The target was a DUF3969 family protein from Hymenobacter, or possibly one domain of it. Its site comprised helical surface and an adjoining loop, where acidic side chains lay among nonpolar ones.

Target sequence: MSAPFRLVLDASSYKQLVLALSEDASATFLQQPSDLPHHQKELLLSRHQAEAILDALEDLLCIKGITNGEINAYGMWLEPLINLINEPLQD

Starting minibinder, 73 residues: SEKGRLRREKIIFYMRRIAERVPELRSLIEEYERRAAKASEDDEEELEEIFKEIHRRFVQKYEEVKRERQAAQ

The two are predicted to dock like this:
Amino acid sequence: MSAPFRLVLDASSYKQLVLALSEDASATFLQQPSDLPHHQKELLLSRHQAEAILDALEDLLCIKGITNGEINAYGMWLEPLINLINEPLQD
Amino acid sequence: SEKGRLRREKIIFYMRRIAERVPELRSLIEEYERRAAKASEDDEEELEEIFKEIHRRFVQKYEEVKRERQAAQ
Repeated sequence: MSAPFRLVLDASSYKQLVLALSEDASATFLQQPSDLPHHQKELLLSRHQAEAILDALEDLLCIKGITNGEINAYGMWLEPLINLINEPLQD
Repeated sequence: SEKGRLRREKIIFYMRRIAERVPELRSLIEEYERRAAKASEDDEEELEEIFKEIHRRFVQKYEEVKRERQAAQ
């Protein structure tokens, strides 16, 4: 089966994604990006894999990103990354 | 006022994720939603405490499941 979902991230966003999911053993598919011009990384994913990344990031936000009922600094660090991945999956 | 509304919308989004992950918390989340629908400004402190308790139980259950998976194999 081909990978129908192409995720293109700048190098800093890719590093954030890898750091955020560093303790998630199921995210090993993040370790093989392709390099693109202009400091960008390409990940070729199935839709299922992209949804799994989004689910893992949203779980992290719920677990570590909330203090006293409000989003904390960790959650604010995660939100732009979640938005970057969620936008192409829209619908 | 505006901040409170924005916070409540985010809280409801997180509550729906919690109910999906830990179904045993669904009844508490439904109670939160019922109270939030009727809430006046005087009820904000109570709603905040209910959410904090639901969130505390979610984190506890998540850690429990994580330990069980690590121990199983």

All structures and binding outcomes here were computed, reflecting predicted interface quality without experimental support.

At the outset, the binder's first helix formed salt bridges from Arg7 to target Glu70, Lys10 to Glu79, Arg17 to Asp55 and Glu58, and Arg21 to Asp59. Its third helix lay against target Cys62, Ile63 and the loop. This design served as the current lead until a candidate surpassed it, and each candidate was made from and compared with the lead of the moment.

With p.Arg21Tyr, the complex was predicted to form less readily. Binder Arg21 had rested against target Asp59 and paired with its charge, whereas the candidate could not be placed reliably on the target. A neutral aromatic ring was apparently a poor substitute beside a carboxylate.

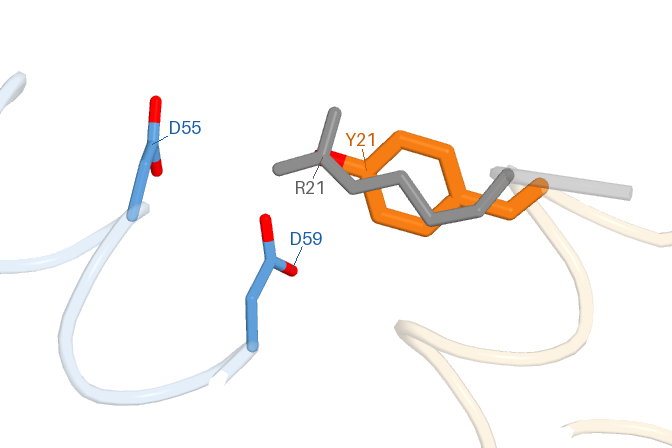
The p.Arg21Tyr replacement near target Asp55 and Asp59, with the old side chain gray, the new one orange and target residues blue. Throughout, dashed lines are the polar contacts of just the one model drawn; a bond that most other predictions lack is treated as absent in the text.

When p.Phe13Tyr was applied, contact with the target was expected to strengthen, and the candidate became the current lead. Phenylalanine had only grazed target Glu58, and tyrosine grazed both Glu58 and Asn86. The binder shifted, bringing its Ile11 onto target Ile66 and separating its Glu48 from the like charge of target Glu70. This rearrangement may have mattered more than any direct contact by the hydroxyl.

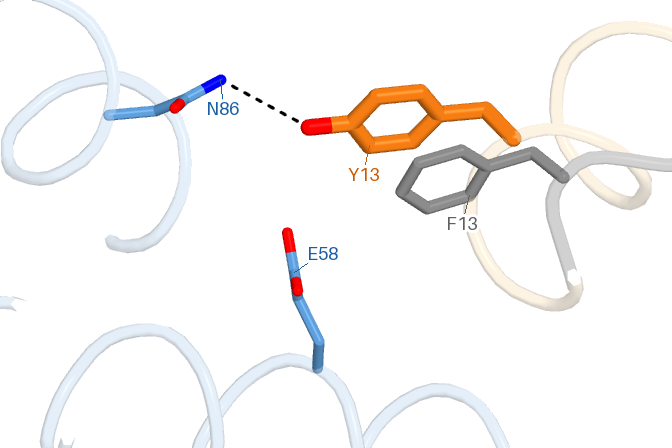
The p.Phe13Tyr replacement with target Glu58 and Asn86.

The p.Ile18Tyr variant was predicted to bind about equally well and was set aside. Isoleucine on the first helix had touched target Asp59 and Cys62, while the larger ring kept only Asp59. Binder Met15 took up contact with Cys62, perhaps compensating.

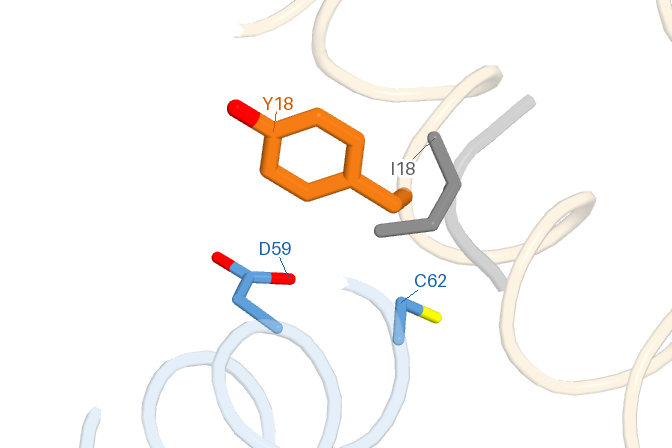
The p.Ile18Tyr replacement beside target Asp59 and Cys62.

For p.Arg7Gly, the predicted outcome was essentially unchanged affinity, and the lead stood. Glycine gave up the salt bridge to target Glu70 and a hydrogen bond to the Gly69 backbone. The binder resettled, however, with new hydrogen bonds between the backbones of its Gly4 and target Ile71, and from its Tyr13 to target Glu58, which may have offset the loss.

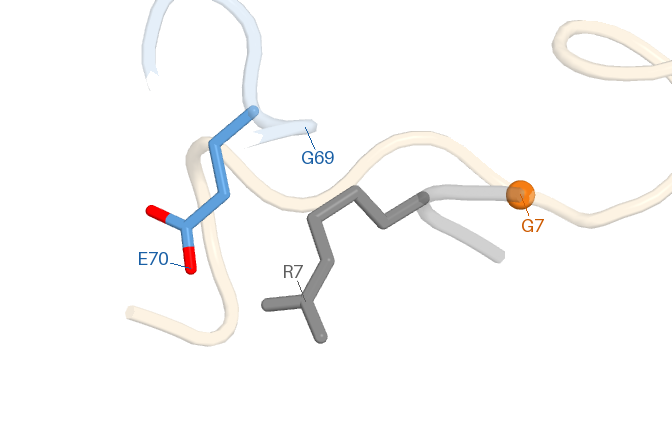
The p.Arg7Gly replacement near target Gly69 and Glu70.

With p.Arg17Ser/p.Arg21His/p.Val59Trp/p.Arg69Ile, the complex was expected to form far less readily. The three binder arginines had between them paired with target Asp24, Asp55, Glu58 and Asp59, while binder Val59 had touched target Ile63. No dependable arrangement remained. The loss of so much complementary charge was a plausible cause, although no single replacement could be blamed.

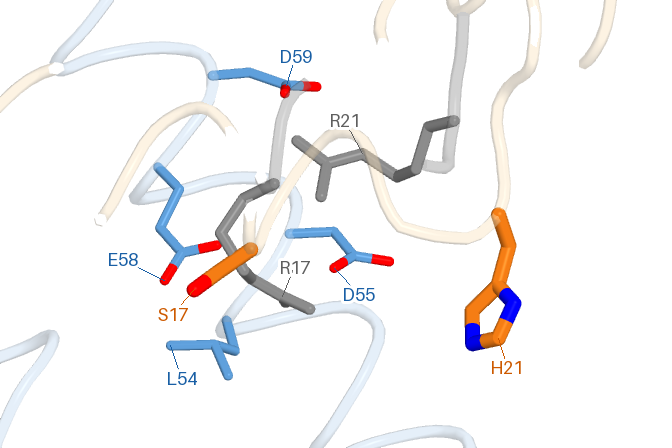
The p.Arg17Ser/p.Arg21His replacements laid onto the earlier pose, with target Leu54, Asp55, Glu58 and Asp59.

When p.Tyr13Lys was applied, the modelled association weakened. Tyrosine had merely brushed target Glu58 and Asn86, yet lysine left the binder's position uncertain. Such light contacts did not explain the result.

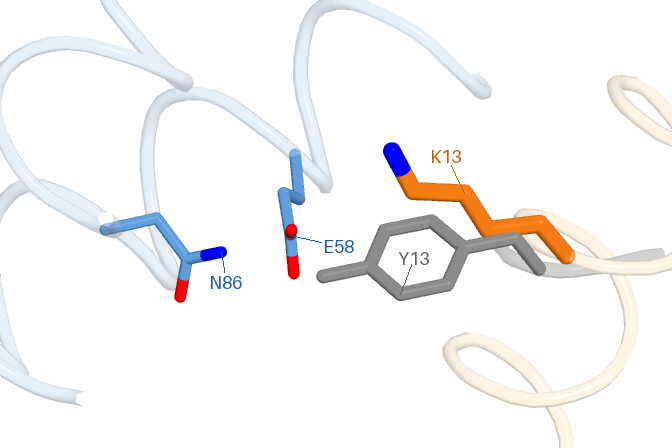
The p.Tyr13Lys replacement with target Glu58 and Asn86.

The p.Lys10Arg variant was predicted to bind far better and became the current lead. Both side chains formed a salt bridge from the first helix to target Glu79. Arginine's flat guanidinium group can engage both oxygens of a carboxylate, so better geometry was a reasonable inference, though the contacts alone did not account for so large a gain.

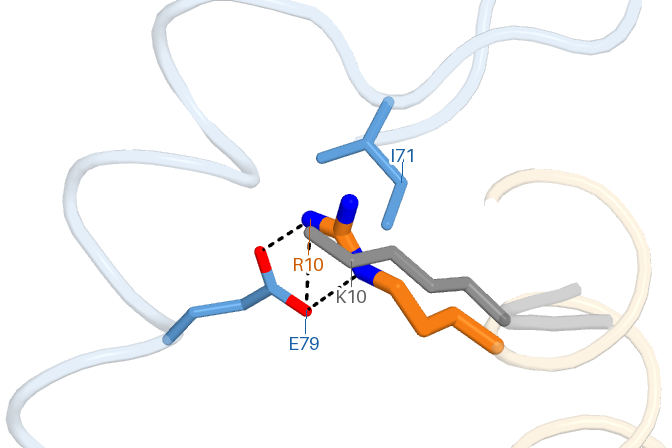
The p.Lys10Arg replacement beside target Ile71 and Glu79.

For p.Arg7Leu, the prediction was no appreciable change in affinity, and arginine was retained. Leucine traded the polar bonds to target Gly69 and Glu70 for packing against Ile66 and Glu70, and in the shifted complex binder Ile11 reached target Leu61. As with glycine, the salt bridge here appeared dispensable.

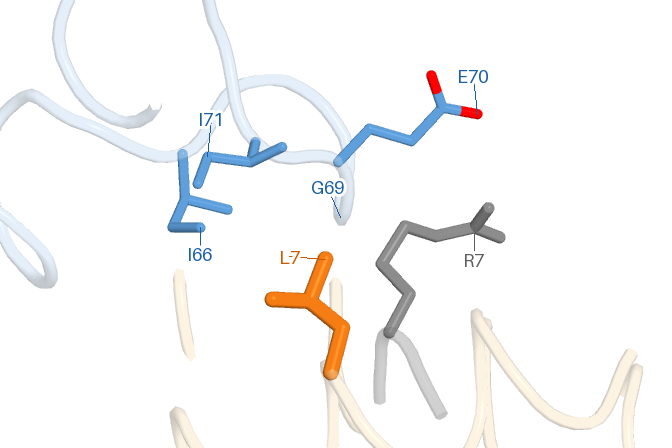
The p.Arg7Leu replacement with target Ile66, Gly69, Glu70 and Ile71.

With p.Ile11Met, the complex was computed to form less readily. Binder Ile11 had nestled against target Ile66, Gly69, Glu70 and Ile71. Methionine kept Ile66 and reached Leu61 but let go of the rest, suggesting that a compact, branched side chain fitted the loop better than a long, flexible one.

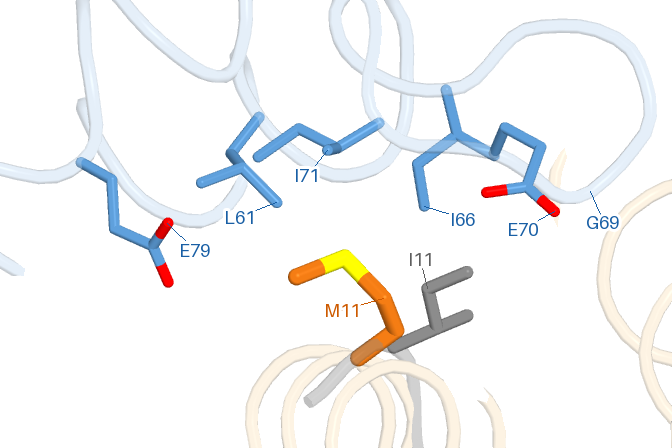
The p.Ile11Met replacement among target Leu61, Ile66, Gly69, Glu70, Ile71 and Glu79.

When p.Arg21Gln was applied, binding was expected to weaken. Arginine had bridged both target Asp55 and Asp59, whereas glutamine offered only a hydrogen bond to Asp55. Polarity without positive charge seemed insufficient for this acidic pair.

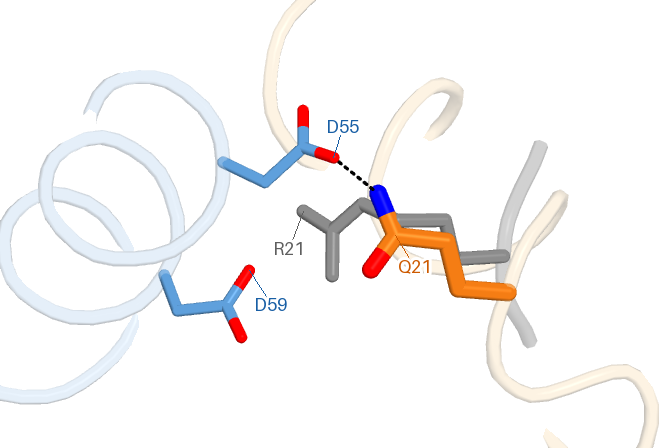
The p.Arg21Gln replacement near target Asp55 and Asp59.

The p.Tyr13Lys variant, now made in the lead carrying Arg10, was predicted to bind far worse. Tyrosine's light touch on target Glu58 and Asn86 gave way to no lasting contact. The binder moved, its Ile11 leaving target Ile66 and its Tyr14 leaving target Glu58 and Ile82. The ring at position 13 may therefore have helped to seat its neighbours.

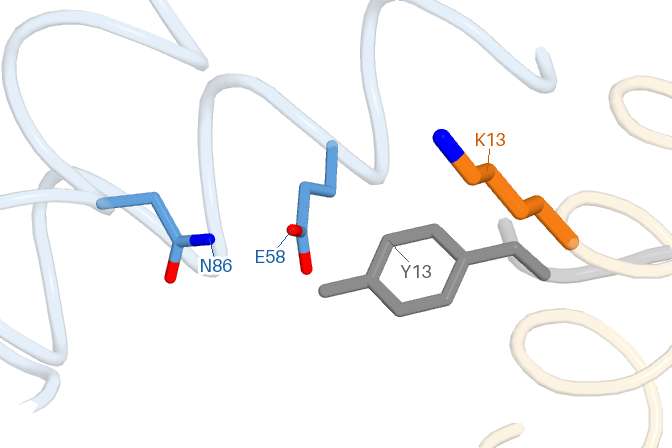
The p.Tyr13Lys replacement alongside target Glu58 and Asn86.

For p.Arg17His, predicted affinity stayed about the same, and the lead was kept. Arginine's salt bridges to target Asp55 and Glu58 were exchanged for hydrogen bonds to Glu58 and Asp59 and packing against all three. A close-fitting polar ring could apparently stand in for charge at this point on the first helix.

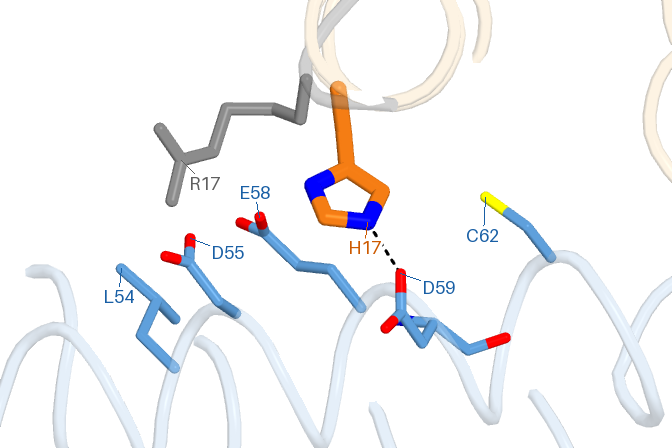
The p.Arg17His replacement with target Leu54, Asp55, Glu58, Asp59 and Cys62.

With p.Tyr14Ala/p.Phe58Leu/p.Tyr62His/p.Gln70Met, the complex was predicted to form far less readily. Binder Tyr14 had lain against target Glu58, Leu61 and Ile82 and hydrogen-bonded to Glu79. On the binder's third helix, Phe58 and Tyr62 had covered target Asp59 and Ile63, while Gln70 scarcely reached target Ala25. The candidate found no reliable placement, perhaps because aromatic surface was lost from both helices, but the individual effects were not separable.

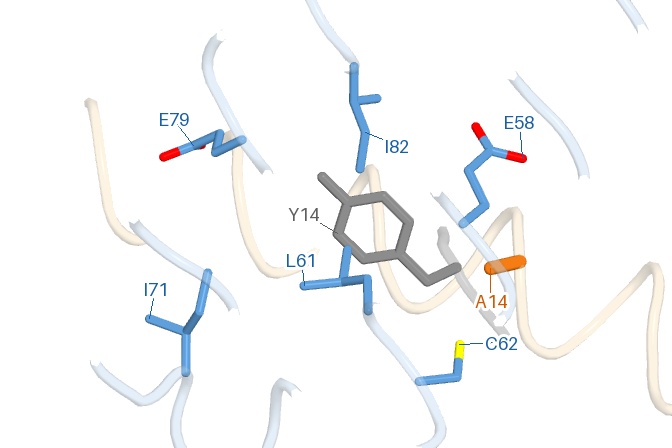
The p.Tyr14Ala replacement among target Glu58, Leu61, Cys62, Ile71, Glu79 and Ile82.

When p.Tyr62Phe was applied, contact with the target was expected to weaken greatly. The ring still met target Ile63 but no longer Asp59, and binder Ile11 and Val59 lost their packing on target Ile66 and Ile63, respectively. Since only a hydroxyl had been removed, a polar interaction with Asp59 was the likely missing element.

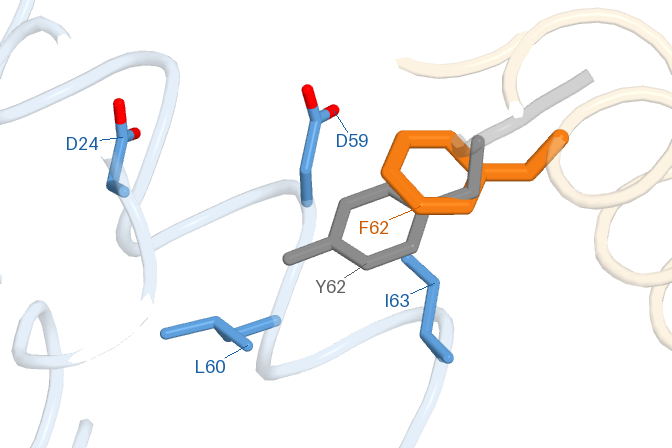
The p.Tyr62Phe replacement near target Asp24, Asp59, Leu60 and Ile63.

The p.Lys3Glu variant was predicted to bind better and became the current lead. Neither residue made persistent contact with the target, so the interface offered no explanation. Glutamate near the start of a helix can complement the helix dipole, which might have steadied the binder.

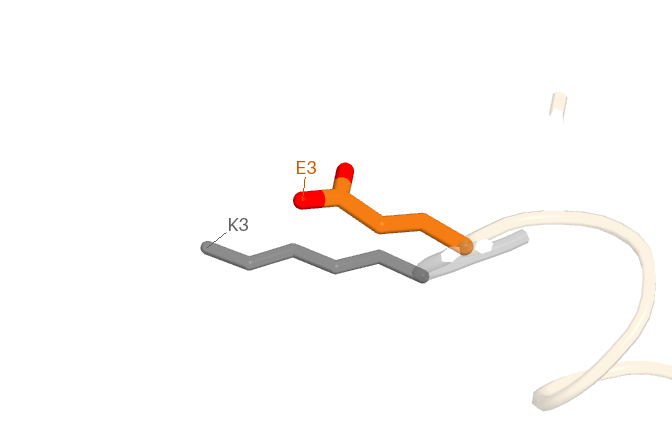
The p.Lys3Glu replacement, with no target residue near enough to be drawn.

For p.Ile11Glu/p.Arg21Val/p.His55Tyr/p.Tyr62Asn, the predicted outcome was a large loss of affinity. In the lead, Ile11 had touched target Ile66 and Ile71, Arg21 had bridged target Asp55 and Asp59, His55 had bonded to the backbone of target Cys62, and Tyr62 had hydrogen-bonded to target Asp59. No credible complex emerged. Positions 11, 21 and 62 had each been sensitive alone, so the effect of replacing His55 remained unknown.

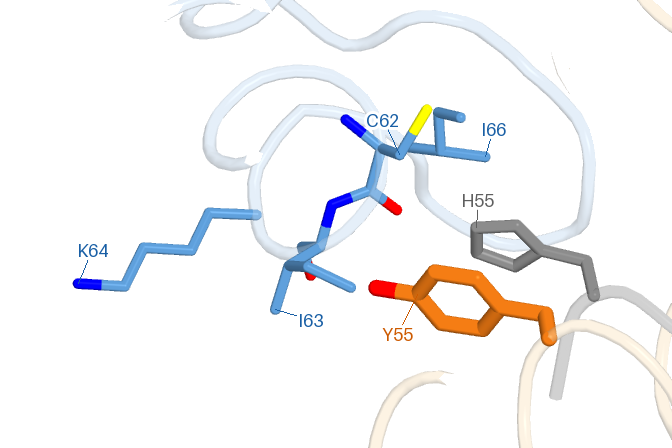
The p.His55Tyr replacement laid onto the earlier pose, with target Cys62, Ile63, Lys64 and Ile66.

With p.Tyr14Thr, the modelled complex formed less readily. Tyrosine had spanned target Glu58, Leu61 and Glu79, whereas the shorter threonine settled against the target loop and bonded to the Gly69 backbone. As the binder shifted, its Arg10 switched from target Glu79 to Glu70. The new contacts seemingly could not repay the loss of the original alignment.

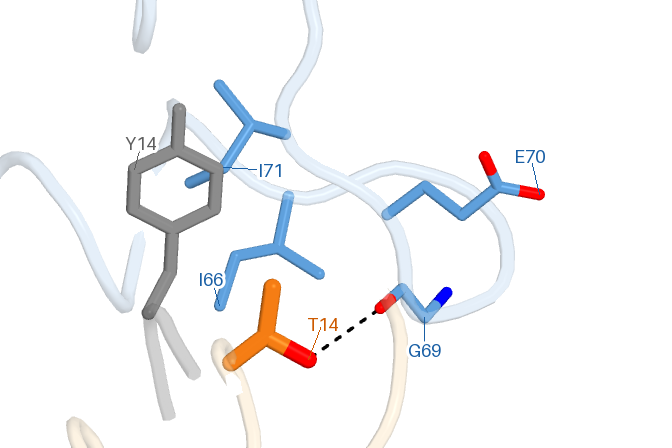
The p.Tyr14Thr replacement, with the old binder laid onto the new pose beside target Ile66, Gly69, Glu70 and Ile71.

When p.Arg21Met was applied, binding was predicted to weaken sharply. Methionine had much of arginine's length but could form neither salt bridge to target Asp55 and Asp59, and the binder had no well-defined position. Together with the tyrosine and glutamine results, this pointed to a need for positive charge.

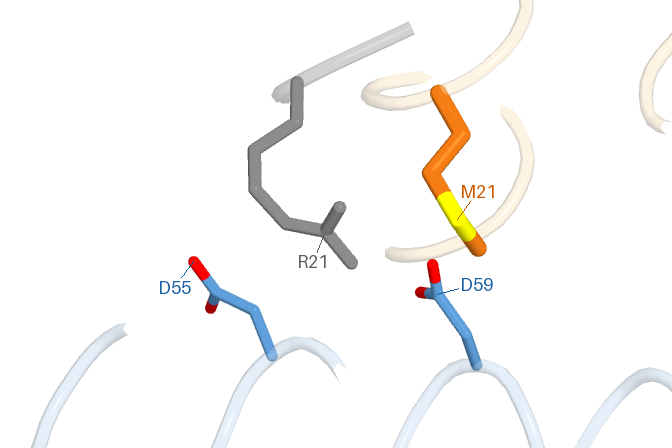
The p.Arg21Met replacement laid onto the earlier pose, with target Asp55 and Asp59.

The p.Ile12Met/p.Ile18Val/p.Ala36Val/p.Phe51Leu variant was predicted to bind better and became the current lead. Binder positions 12 and 36 had no stable target contact before or after, Val18 preserved packing on target Asp59 and Cys62, and Leu51 only skimmed target Gly69, where phenylalanine had rested. Binder Arg10, Ile11 and Tyr14 gained packing on target Ile71, Glu70 and Glu79, respectively, while binder Arg7 and Arg17 lost their bridges to target Glu70 and Asp55. A snugger first helix may have been responsible, but no single replacement could be credited.

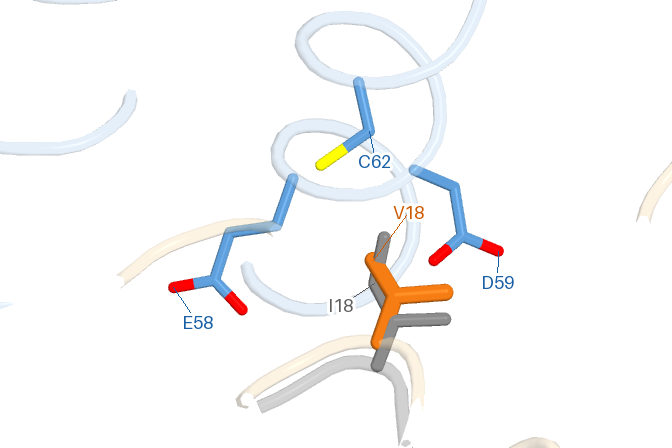
The p.Ile18Val replacement beside target Glu58, Asp59 and Cys62.

That candidate was the best overall, carrying p.Lys3Glu/p.Lys10Arg/p.Ile12Met/p.Phe13Tyr/p.Ile18Val/p.Ala36Val/p.Phe51Leu. Its interface was modelled with confidence, and it was predicted to bind far better than the starting design.

Final sequence: SEEGRLRRERIMYYMRRVAERVPELRSLIEEYERRVAKASEDDEEELEEILKEIHRRFVQKYEEVKRERQAAQ

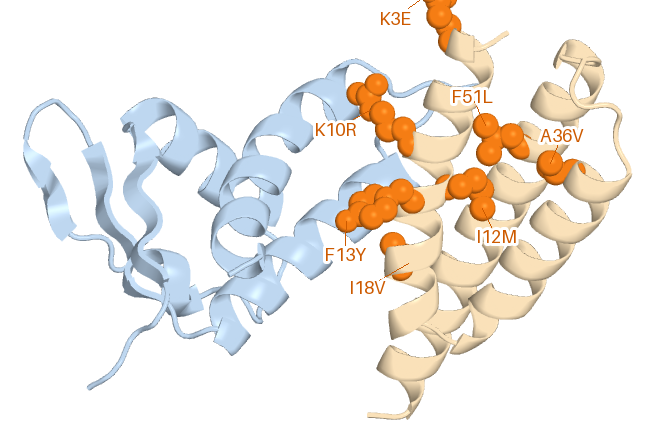
The whole final complex, with the target pale blue, the binder pale orange and side chains that differ from the start as orange spheres.

The predictions favored a binder with arginine at position 10, facing target Glu79, and at position 21, facing target Asp55, Glu58 and Asp59. Between these anchors they favored branched Ile11 against the target loop and Tyr14 reaching target Leu61, Glu79 and Ile82. On the third helix they called for Tyr62, with its ring on target Ile63 and its hydroxyl toward Asp59. Binder His55, Phe58 and Val59 completed that face, though none was tested alone. Tyr13 and Glu3 were preferred in the binder despite little or no direct contact, while positions 7, 17 and 18 tolerated the single replacements tried. The changes to avoid were a neutral residue at 21, methionine at 11, threonine at 14, loss of the hydroxyl at 62, and lysine at 13, where added positive charge lowered predicted affinity even against so acidic a site.